Sequence changes in a nanobody designed against a bacterial HicB antitoxin

The target is a bacterial type II toxin-antitoxin system HicB family antitoxin, or one domain of it: MSHKFTAIVQQHGPFWIGWIVEVPGVNGQGSTRRELLDSLRSALRQTLEMNRDDALAAAEPPYEQEMIEVEAP

The starting nanobody, numbered sequentially like the target, is: QVQLQESGGGLVQAGGSLRLSCAASGGDRLLLVMAWFRQAPGKAREFAAGISLVPPRTDYEDSVKGRFTISRDNAKNTMYLQMNSLKPEDTAVYYCAAAFVGYGSGSLSGVKYDYWGKGTQVTVSS

Predicted structure:
């Protein structure tokens, strides 16, 4: 299953603003809805990569990695 | 360029109240996160309160929680800090800070703020 995330989008005057529900700290703005969504996708990818890198760097060996999958509620 | 101008500082007796304002001007994008930091004499600058539009939330440093209230008037592009039950240890220069984006953890204390005001002095006499 592809990775899906929930974006909250709002129009705030001439701006579109929003954030990703599932990942704290991912937000964006744009002059159009499409620009906002593009900004959110970029910020989300960067944040997920940064969080993964930081978490892995903090792990003290020995450790193992295990992939897990959960169903959307 | 975004310019931040604080106002509302002054001298007040312990137990009193002050309301700080931070007017933002000069930008062509929304300031999505804003915060107040303070620096007491001889101490490092520290987070006091923050407010975000994305998601709508506020964060407070523990020592001010319940006494300070941060708010924002988006039509005026102005942030406020209502400070009640002031104590001598609240004496500091208070700085307004802002950013077009927030990122990282969910804590507003950890945001990298791009714009800073020059500060306003708050002095609480015993």
């Amino acid at each position: 299953m592809s990775h899906k995330f929930t974006a909250i989008v709002q129009q705030h005057g001439p701006f579109w603003i929003g954030w990703i529900v599932e990942v704290p700290g991912v937000n964006g703005q744009g002059s159009t809805r499409r620009e906002l969504l593009d900004s959110l996708r970029s910020a989300l990818r960067q944040t997920l990569e940064m969080n993964r890198d930081d978490a892995l760097a903090a792990a003290e060996p020995p450790y193992e990695q295990e992939m897990i999958e959960v169903e959307a509620p | 360029q975004v310019q931040l101008q604080e106002s509302g500082g002054g001298l007040v007796q312990a137990g009193g109240s002050l309301r700080l304002s931070c007017a933002a001007s000069g930008g062509d994008r929304l300031l999505l996160v804003m915060a107040w930091f303070r620096q007491a004499p001889g101490k490092a600058r520290e987070f006091a309160a923050g407010i975000s539009l994305v998601p709508p939330r506020t964060d407070y440093e523990d020592s001010v929680k319940g006494r300070f209230t941060i708010s924002r008037d988006n039509a005026k592009n102005t942030m406020y800090l209502q400070m009640n039950s002031l104590k001598p240890e609240d004496t500091a220069v208070y700085y307004c800070a802002a950013a077009f984006v927030g990122y990282g953890s969910g804590s507003l204390s950890g945001v990298k703020y791009d714009y800073w005001g020059k500060g306003t002095q708050v002095t609480v006499s015993s």

All structures and effects on binding described here are computational predictions, not measurements.

Round 1 puts asparagine in place of the binder's Leu53, which grazes target His12, Ile17 and Trp19, and aspartate in place of Gly102, whose backbone hydrogen-bonds to target Asn27. Predicted binding is essentially unchanged, and the starting design remains the incumbent. Both sets of contacts persist, suggesting that neither new side chain adds much.

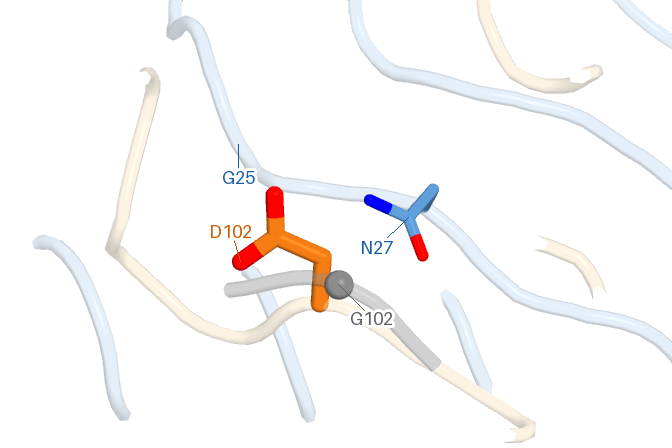
Aspartate in place of Gly102 near target Gly25 and Asn27, with the old side chain gray, the new one orange and target residues blue. Here and below, any dashes link polar atoms that lie close in one sampled model; the discussion ignores those that don't recur across predictions.

Round 2 tries alanine in place of Leu32, a CDR1 residue lying against target Ile17, Gly28 and Gln29, and isoleucine in place of Pro55, which rests on target Trp19 from CDR2. The calculation disfavors the pair and yields no reliable pose. Lost leucine bulk or lost proline rigidity could be responsible.

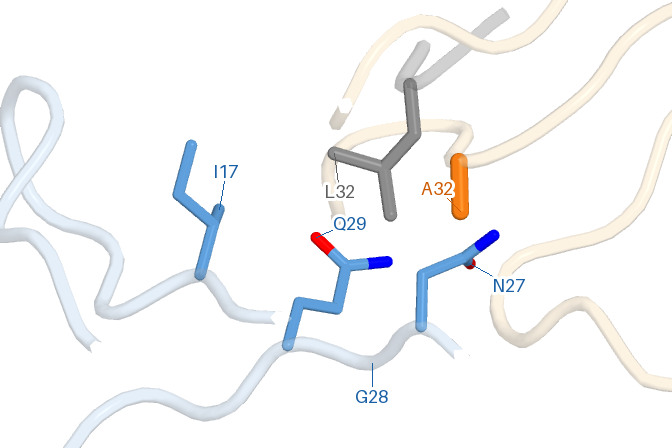
Alanine in place of Leu32, with target Ile17, Asn27, Gly28 and Gln29.

Round 3 introduces glutamine in place of Gly102, the CDR3 residue bonded to target Asn27. The calculation is indifferent, and the incumbent stays. Glutamine reaches target Gly25 and keeps the hydrogen bond, which uses the binder's backbone and so presumably tolerates different side chains.

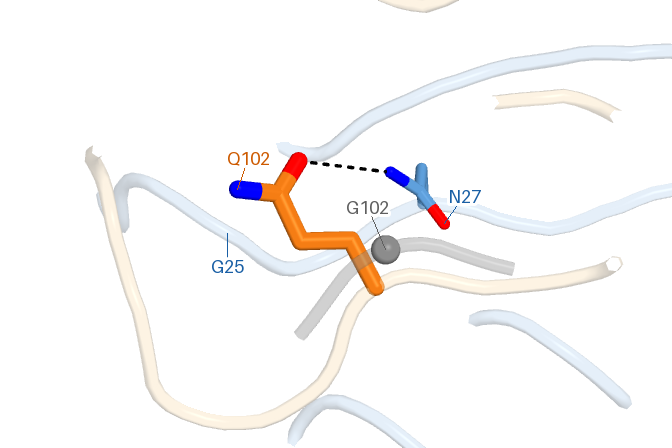
Glutamine in place of Gly102, with target Gly25 and Asn27.

Round 4 combines leucine in place of Val54, which contacts target Ile17, Gly18, Trp19 and Asn27, with valine in place of Pro55, beside Trp19. Predicted binding is weaker, and the complex cannot be placed with confidence. The longer leucine may crowd the target's strands, or the loop may loosen without proline.

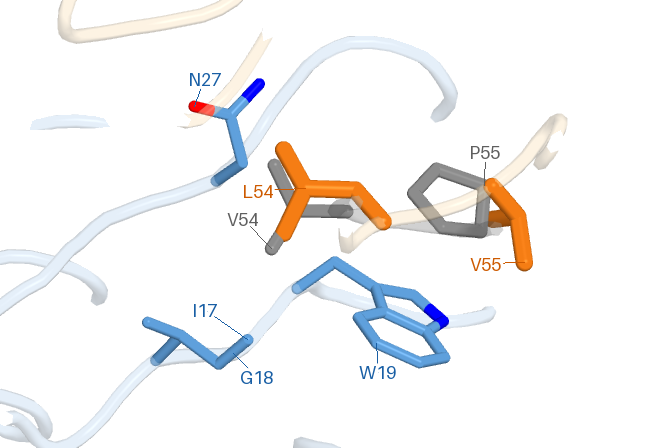
Leucine in place of Val54 and valine in place of Pro55, with target Ile17, Gly18, Trp19 and Asn27.

Round 5 again places glutamine at Gly102, by target Asn27, and adds aspartate in place of Gly106, a CDR3 residue that only brushes target Pro24. This design is a better predicted binder and becomes the incumbent. Gln102 keeps the backbone bond, while Asp106 settles against Pro24. Because glutamine alone was neutral, the gain probably comes from aspartate, alone or in combination, perhaps through added contact and a less flexible loop.

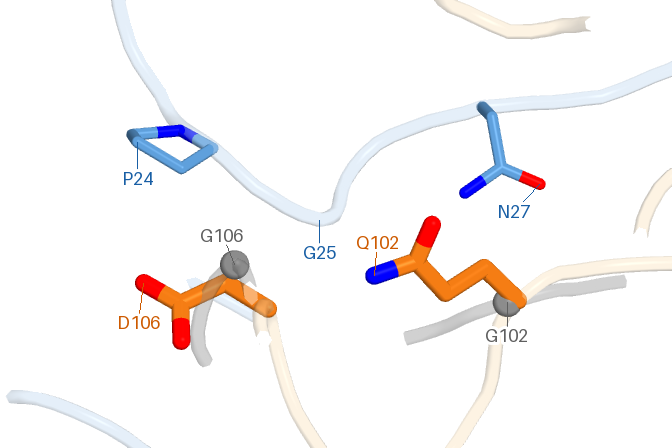
Glutamine in place of Gly102 and aspartate in place of Gly106, with target Pro24, Gly25 and Asn27.

Round 6 tests tyrosine in place of Leu30 and proline in place of Leu53. Leu30, in CDR1, lies against target His12 and Phe15 and bonds through its backbone to Gln29; Leu53 skims target Gln10, His12, Ile17 and Trp19. The pair is strongly disfavored by the calculation, leaving no dependable pose. An oversized ring and a distorted CDR2 backbone are both plausible causes.

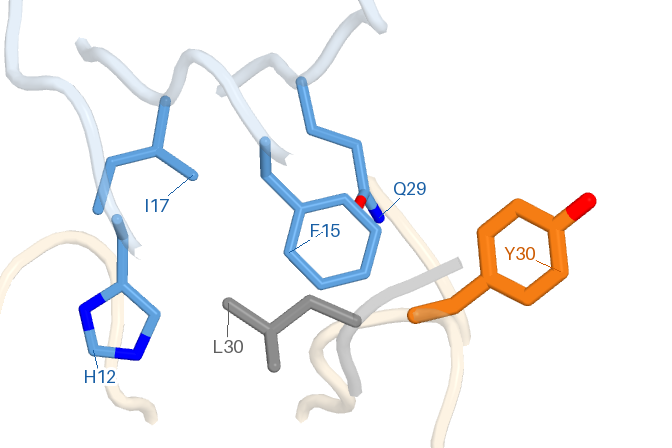
Tyrosine in place of Leu30, with target His12, Phe15, Ile17 and Gln29.

Round 7 puts aspartate in place of the binder's Arg29, which leans on target Gln29. The result is a poorer predicted binder of uncertain placement. Aspartate may be too short to keep the contact, and its negative charge may suit this acidic target less well here.

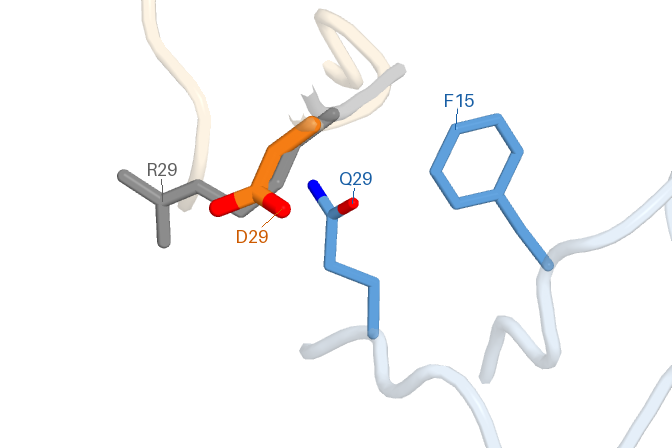
Aspartate in place of Arg29, with target Phe15 and Gln29.

Round 8 tries arginine in place of Pro55, on target Trp19. Predicted binding is about the same, and the incumbent is retained. Arginine still covers Trp19 and hydrogen-bonds to the backbone of target Ile20 and Val21. Losses elsewhere may offset this: binder Leu32 leaves Gln29, Val54 leaves Ile17, and framework Asn74 loses a hydrogen bond to His12.

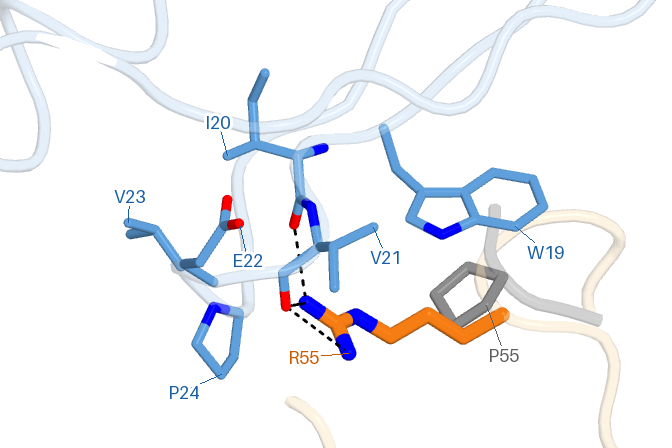
Arginine in place of Pro55, with target Trp19 through Pro24.

Round 9 pairs threonine in place of Leu30, which meets target His12, Phe15 and Gln29, with isoleucine in place of Pro55, over Trp19. Predicted binding is much weaker, and no trustworthy pose emerges. Threonine offers the target's rings less nonpolar surface, but its effect cannot be separated from that of isoleucine.

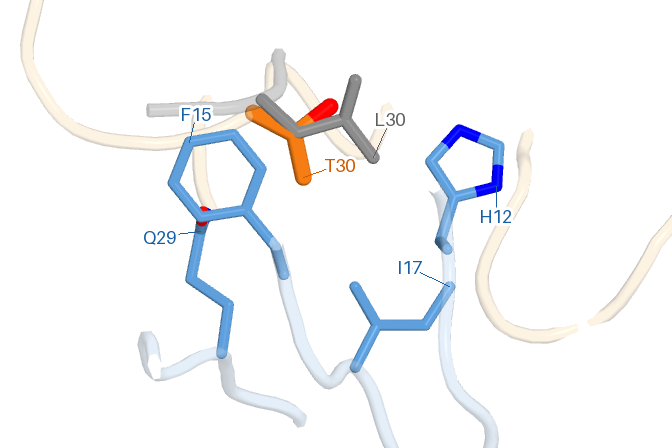
Threonine in place of Leu30, with target His12, Phe15, Ile17 and Gln29.

Round 10 introduces glutamate in place of Phe100, a CDR3 residue whose backbone hydrogen-bonds to target Gln29. The change is favored by the calculation and joins the incumbent. That bond survives while the surroundings shift: binder Leu32 and Val101 gain contact with target Asn27 and Gly28, respectively, and the Val54 backbone bonds to Asn27. Meanwhile Leu32 leaves Ile17, Pro56 leaves Trp19, and Asn74 loses its bond to His12. Glutamate itself gains no partner, so the benefit may be indirect, from closer seating along the Asn27 strand.

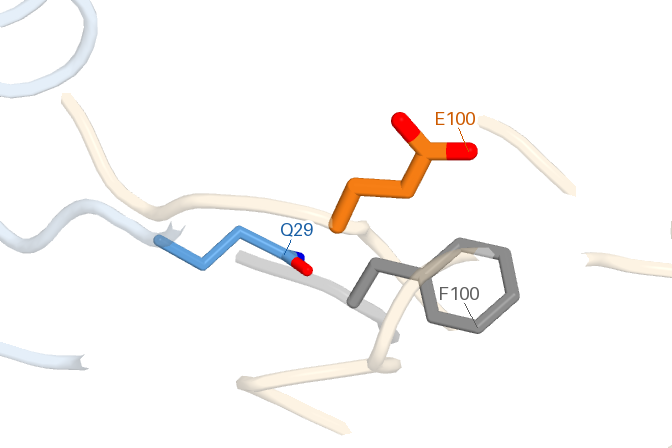
Glutamate in place of Phe100, with target Gln29.

Round 11 puts tryptophan in place of Leu30, against target His12 and Phe15. This is a far poorer predicted binder. Tryptophan keeps both contacts and the backbone bond to Gln29, although binder Leu53 parts from His12. Its bulk may strain the fit, but the contacts explain little of so large a drop.

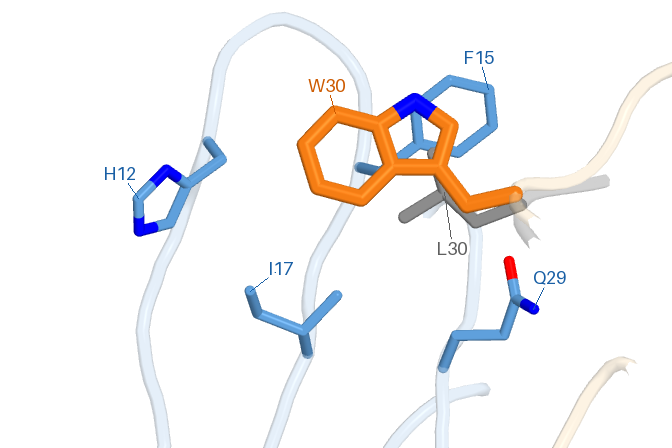
Tryptophan in place of Leu30, with target His12, Phe15, Ile17 and Gln29.

Round 12 tests glutamine in place of Tyr103, which extends from CDR3 onto target Ala43, Gln46 and Met50 and shares a backbone hydrogen bond with Gly25. The calculation disfavors it. Glutamine finds no lasting contact, and the binder gives up the Asn27 and Gly28 contacts gained in round 10 while returning toward Ile17, Trp19 and His12. The aromatic ring probably anchors CDR3 on the target's helix.

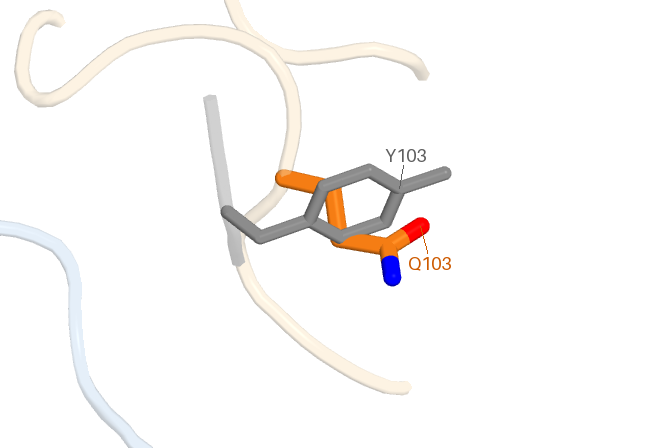
Glutamine in place of Tyr103, with the old binder laid onto the new pose and no target residue close enough to draw.

Round 13 tries glutamate in place of Pro55, next to target Trp19. Predicted binding is weaker. Glutamate stays on Trp19 and bonds to the backbone of target Gly25, but binder Leu32 trades Asn27 and Gln29 for Ile17, which Val54 releases. Since arginine was tolerated in an earlier design, negative charge near target Glu22 may matter more than the loss of proline.

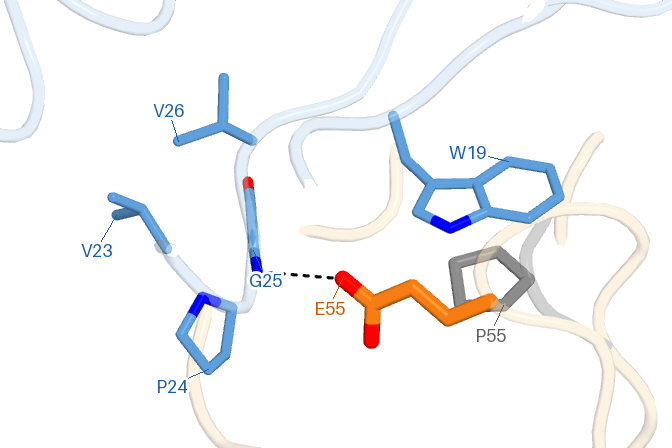
Glutamate in place of Pro55, with target Trp19 and Val23 through Val26.

Round 14 introduces aspartate in place of Leu30, beside target His12 and Phe15. Predicted binding falls sharply. Aspartate hydrogen-bonds to His12, still touches Phe15 and retains the backbone bond to Gln29. The new bond probably cannot repay the cost of removing a charged group from water. With the tryptophan result, this suggests that both size and nonpolar character matter here.

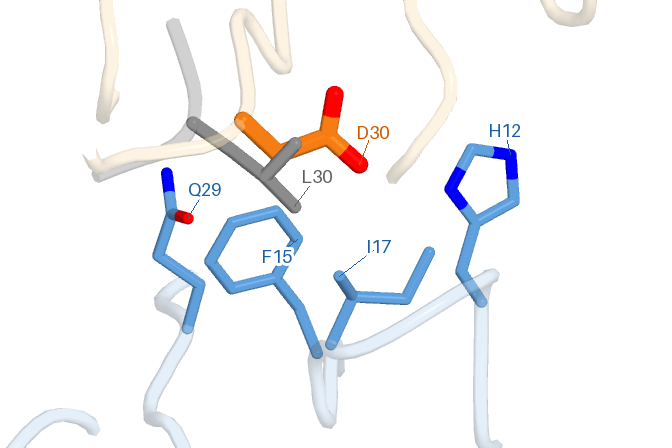
Aspartate in place of Leu30, with target His12, Phe15, Ile17 and Gln29.

Round 15 combines glutamine in place of Ser52, a CDR2 residue just reaching target Asn27, with isoleucine in place of Val101, which sits on target Gly28. The design is a much poorer predicted binder, without a credible pose. Both side chains grow, and either could obstruct close approach to this strand.

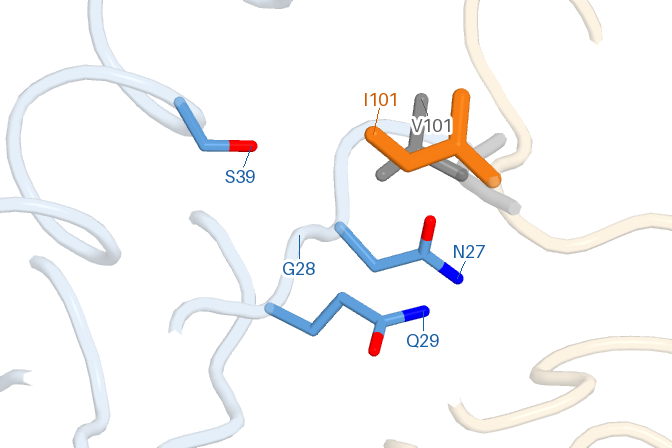
Isoleucine in place of Val101, with target Asn27, Gly28, Gln29 and Ser39.

Round 16 puts threonine in place of Ser52, in faint contact with target Asn27. Predicted binding is stronger, making this the incumbent. Threonine has no persistent target contact, and binder Val54 loses its packing against Asn27 while keeping the backbone bond. The contacts do not explain the gain; the branched side chain may steady CDR2.

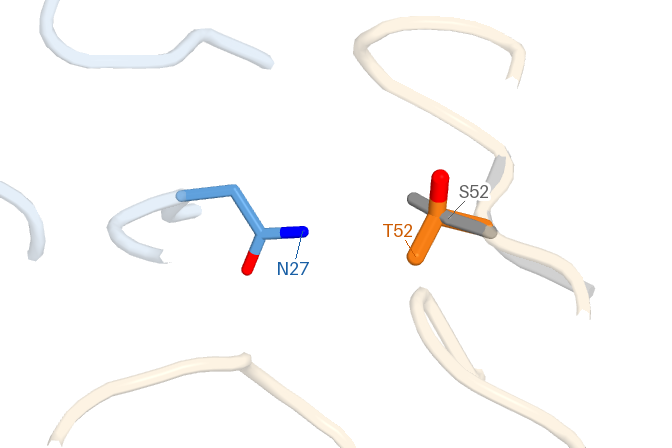
Threonine in place of Ser52, with target Asn27.

Round 17 tests proline in place of Gln102, which touches target Gly25 and hydrogen-bonds through its backbone to Asn27. The calculation strongly disfavors it and finds no convincing pose. Unlike glycine, aspartate and glutamine, proline lacks a backbone NH, so it probably breaks this pairing.

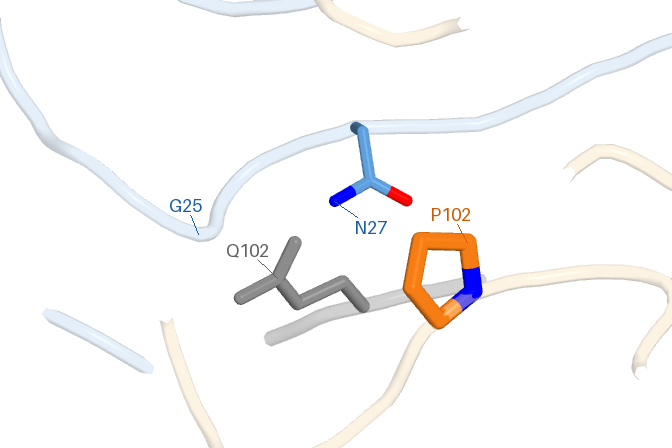
Proline in place of Gln102, with target Gly25 and Asn27.

The best design is that of round 16, carrying Thr52, Glu100, Gln102 and Asp106. It is a far better predicted binder than the start, though its modelled interface is only moderately certain. Its sequence is: QVQLQESGGGLVQAGGSLRLSCAASGGDRLLLVMAWFRQAPGKAREFAAGITLVPPRTDYEDSVKGRFTISRDNAKNTMYLQMNSLKPEDTAVYYCAAAEVQYGSDSLSGVKYDYWGKGTQVTVSS

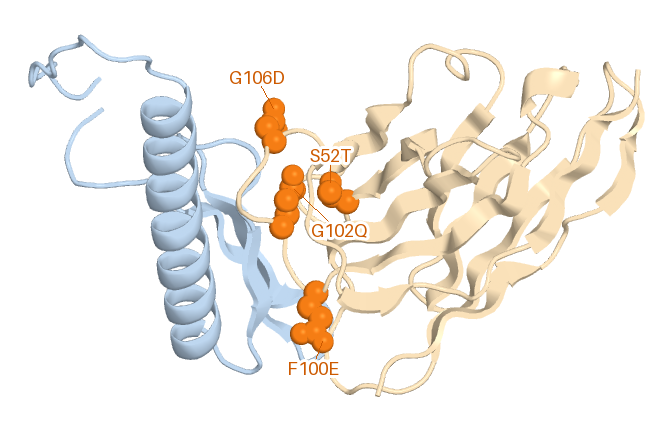
The final complex, with the target pale blue, the binder pale orange and side chains that differ from the start as orange spheres.

The predictions favor a binder that lies close along the target strand from Asn27 to Gln29, with backbone hydrogen bonds from binder positions 30, 54, 100 and 102. Around these, they favor a medium-sized nonpolar side chain at 30 for target His12 and Phe15, arginine at 29 for Gln29, and tyrosine at 103 for the helix, where the Gly104 backbone also bonds to Thr47. Target Trp19 accepts proline or arginine at 55. Compact nonpolar Leu32, Val54 and Val101 cover the strands, although each was changed only in a pair. Threonine at 52 and glutamate at 100 appear to help indirectly, and aspartate at 106 probably helps at target Pro24. The predictions argue against proline at 102, tryptophan at 30, glutamine at 103, and the acidic residues tried at 29, 30 and 55, even where these add a hydrogen bond.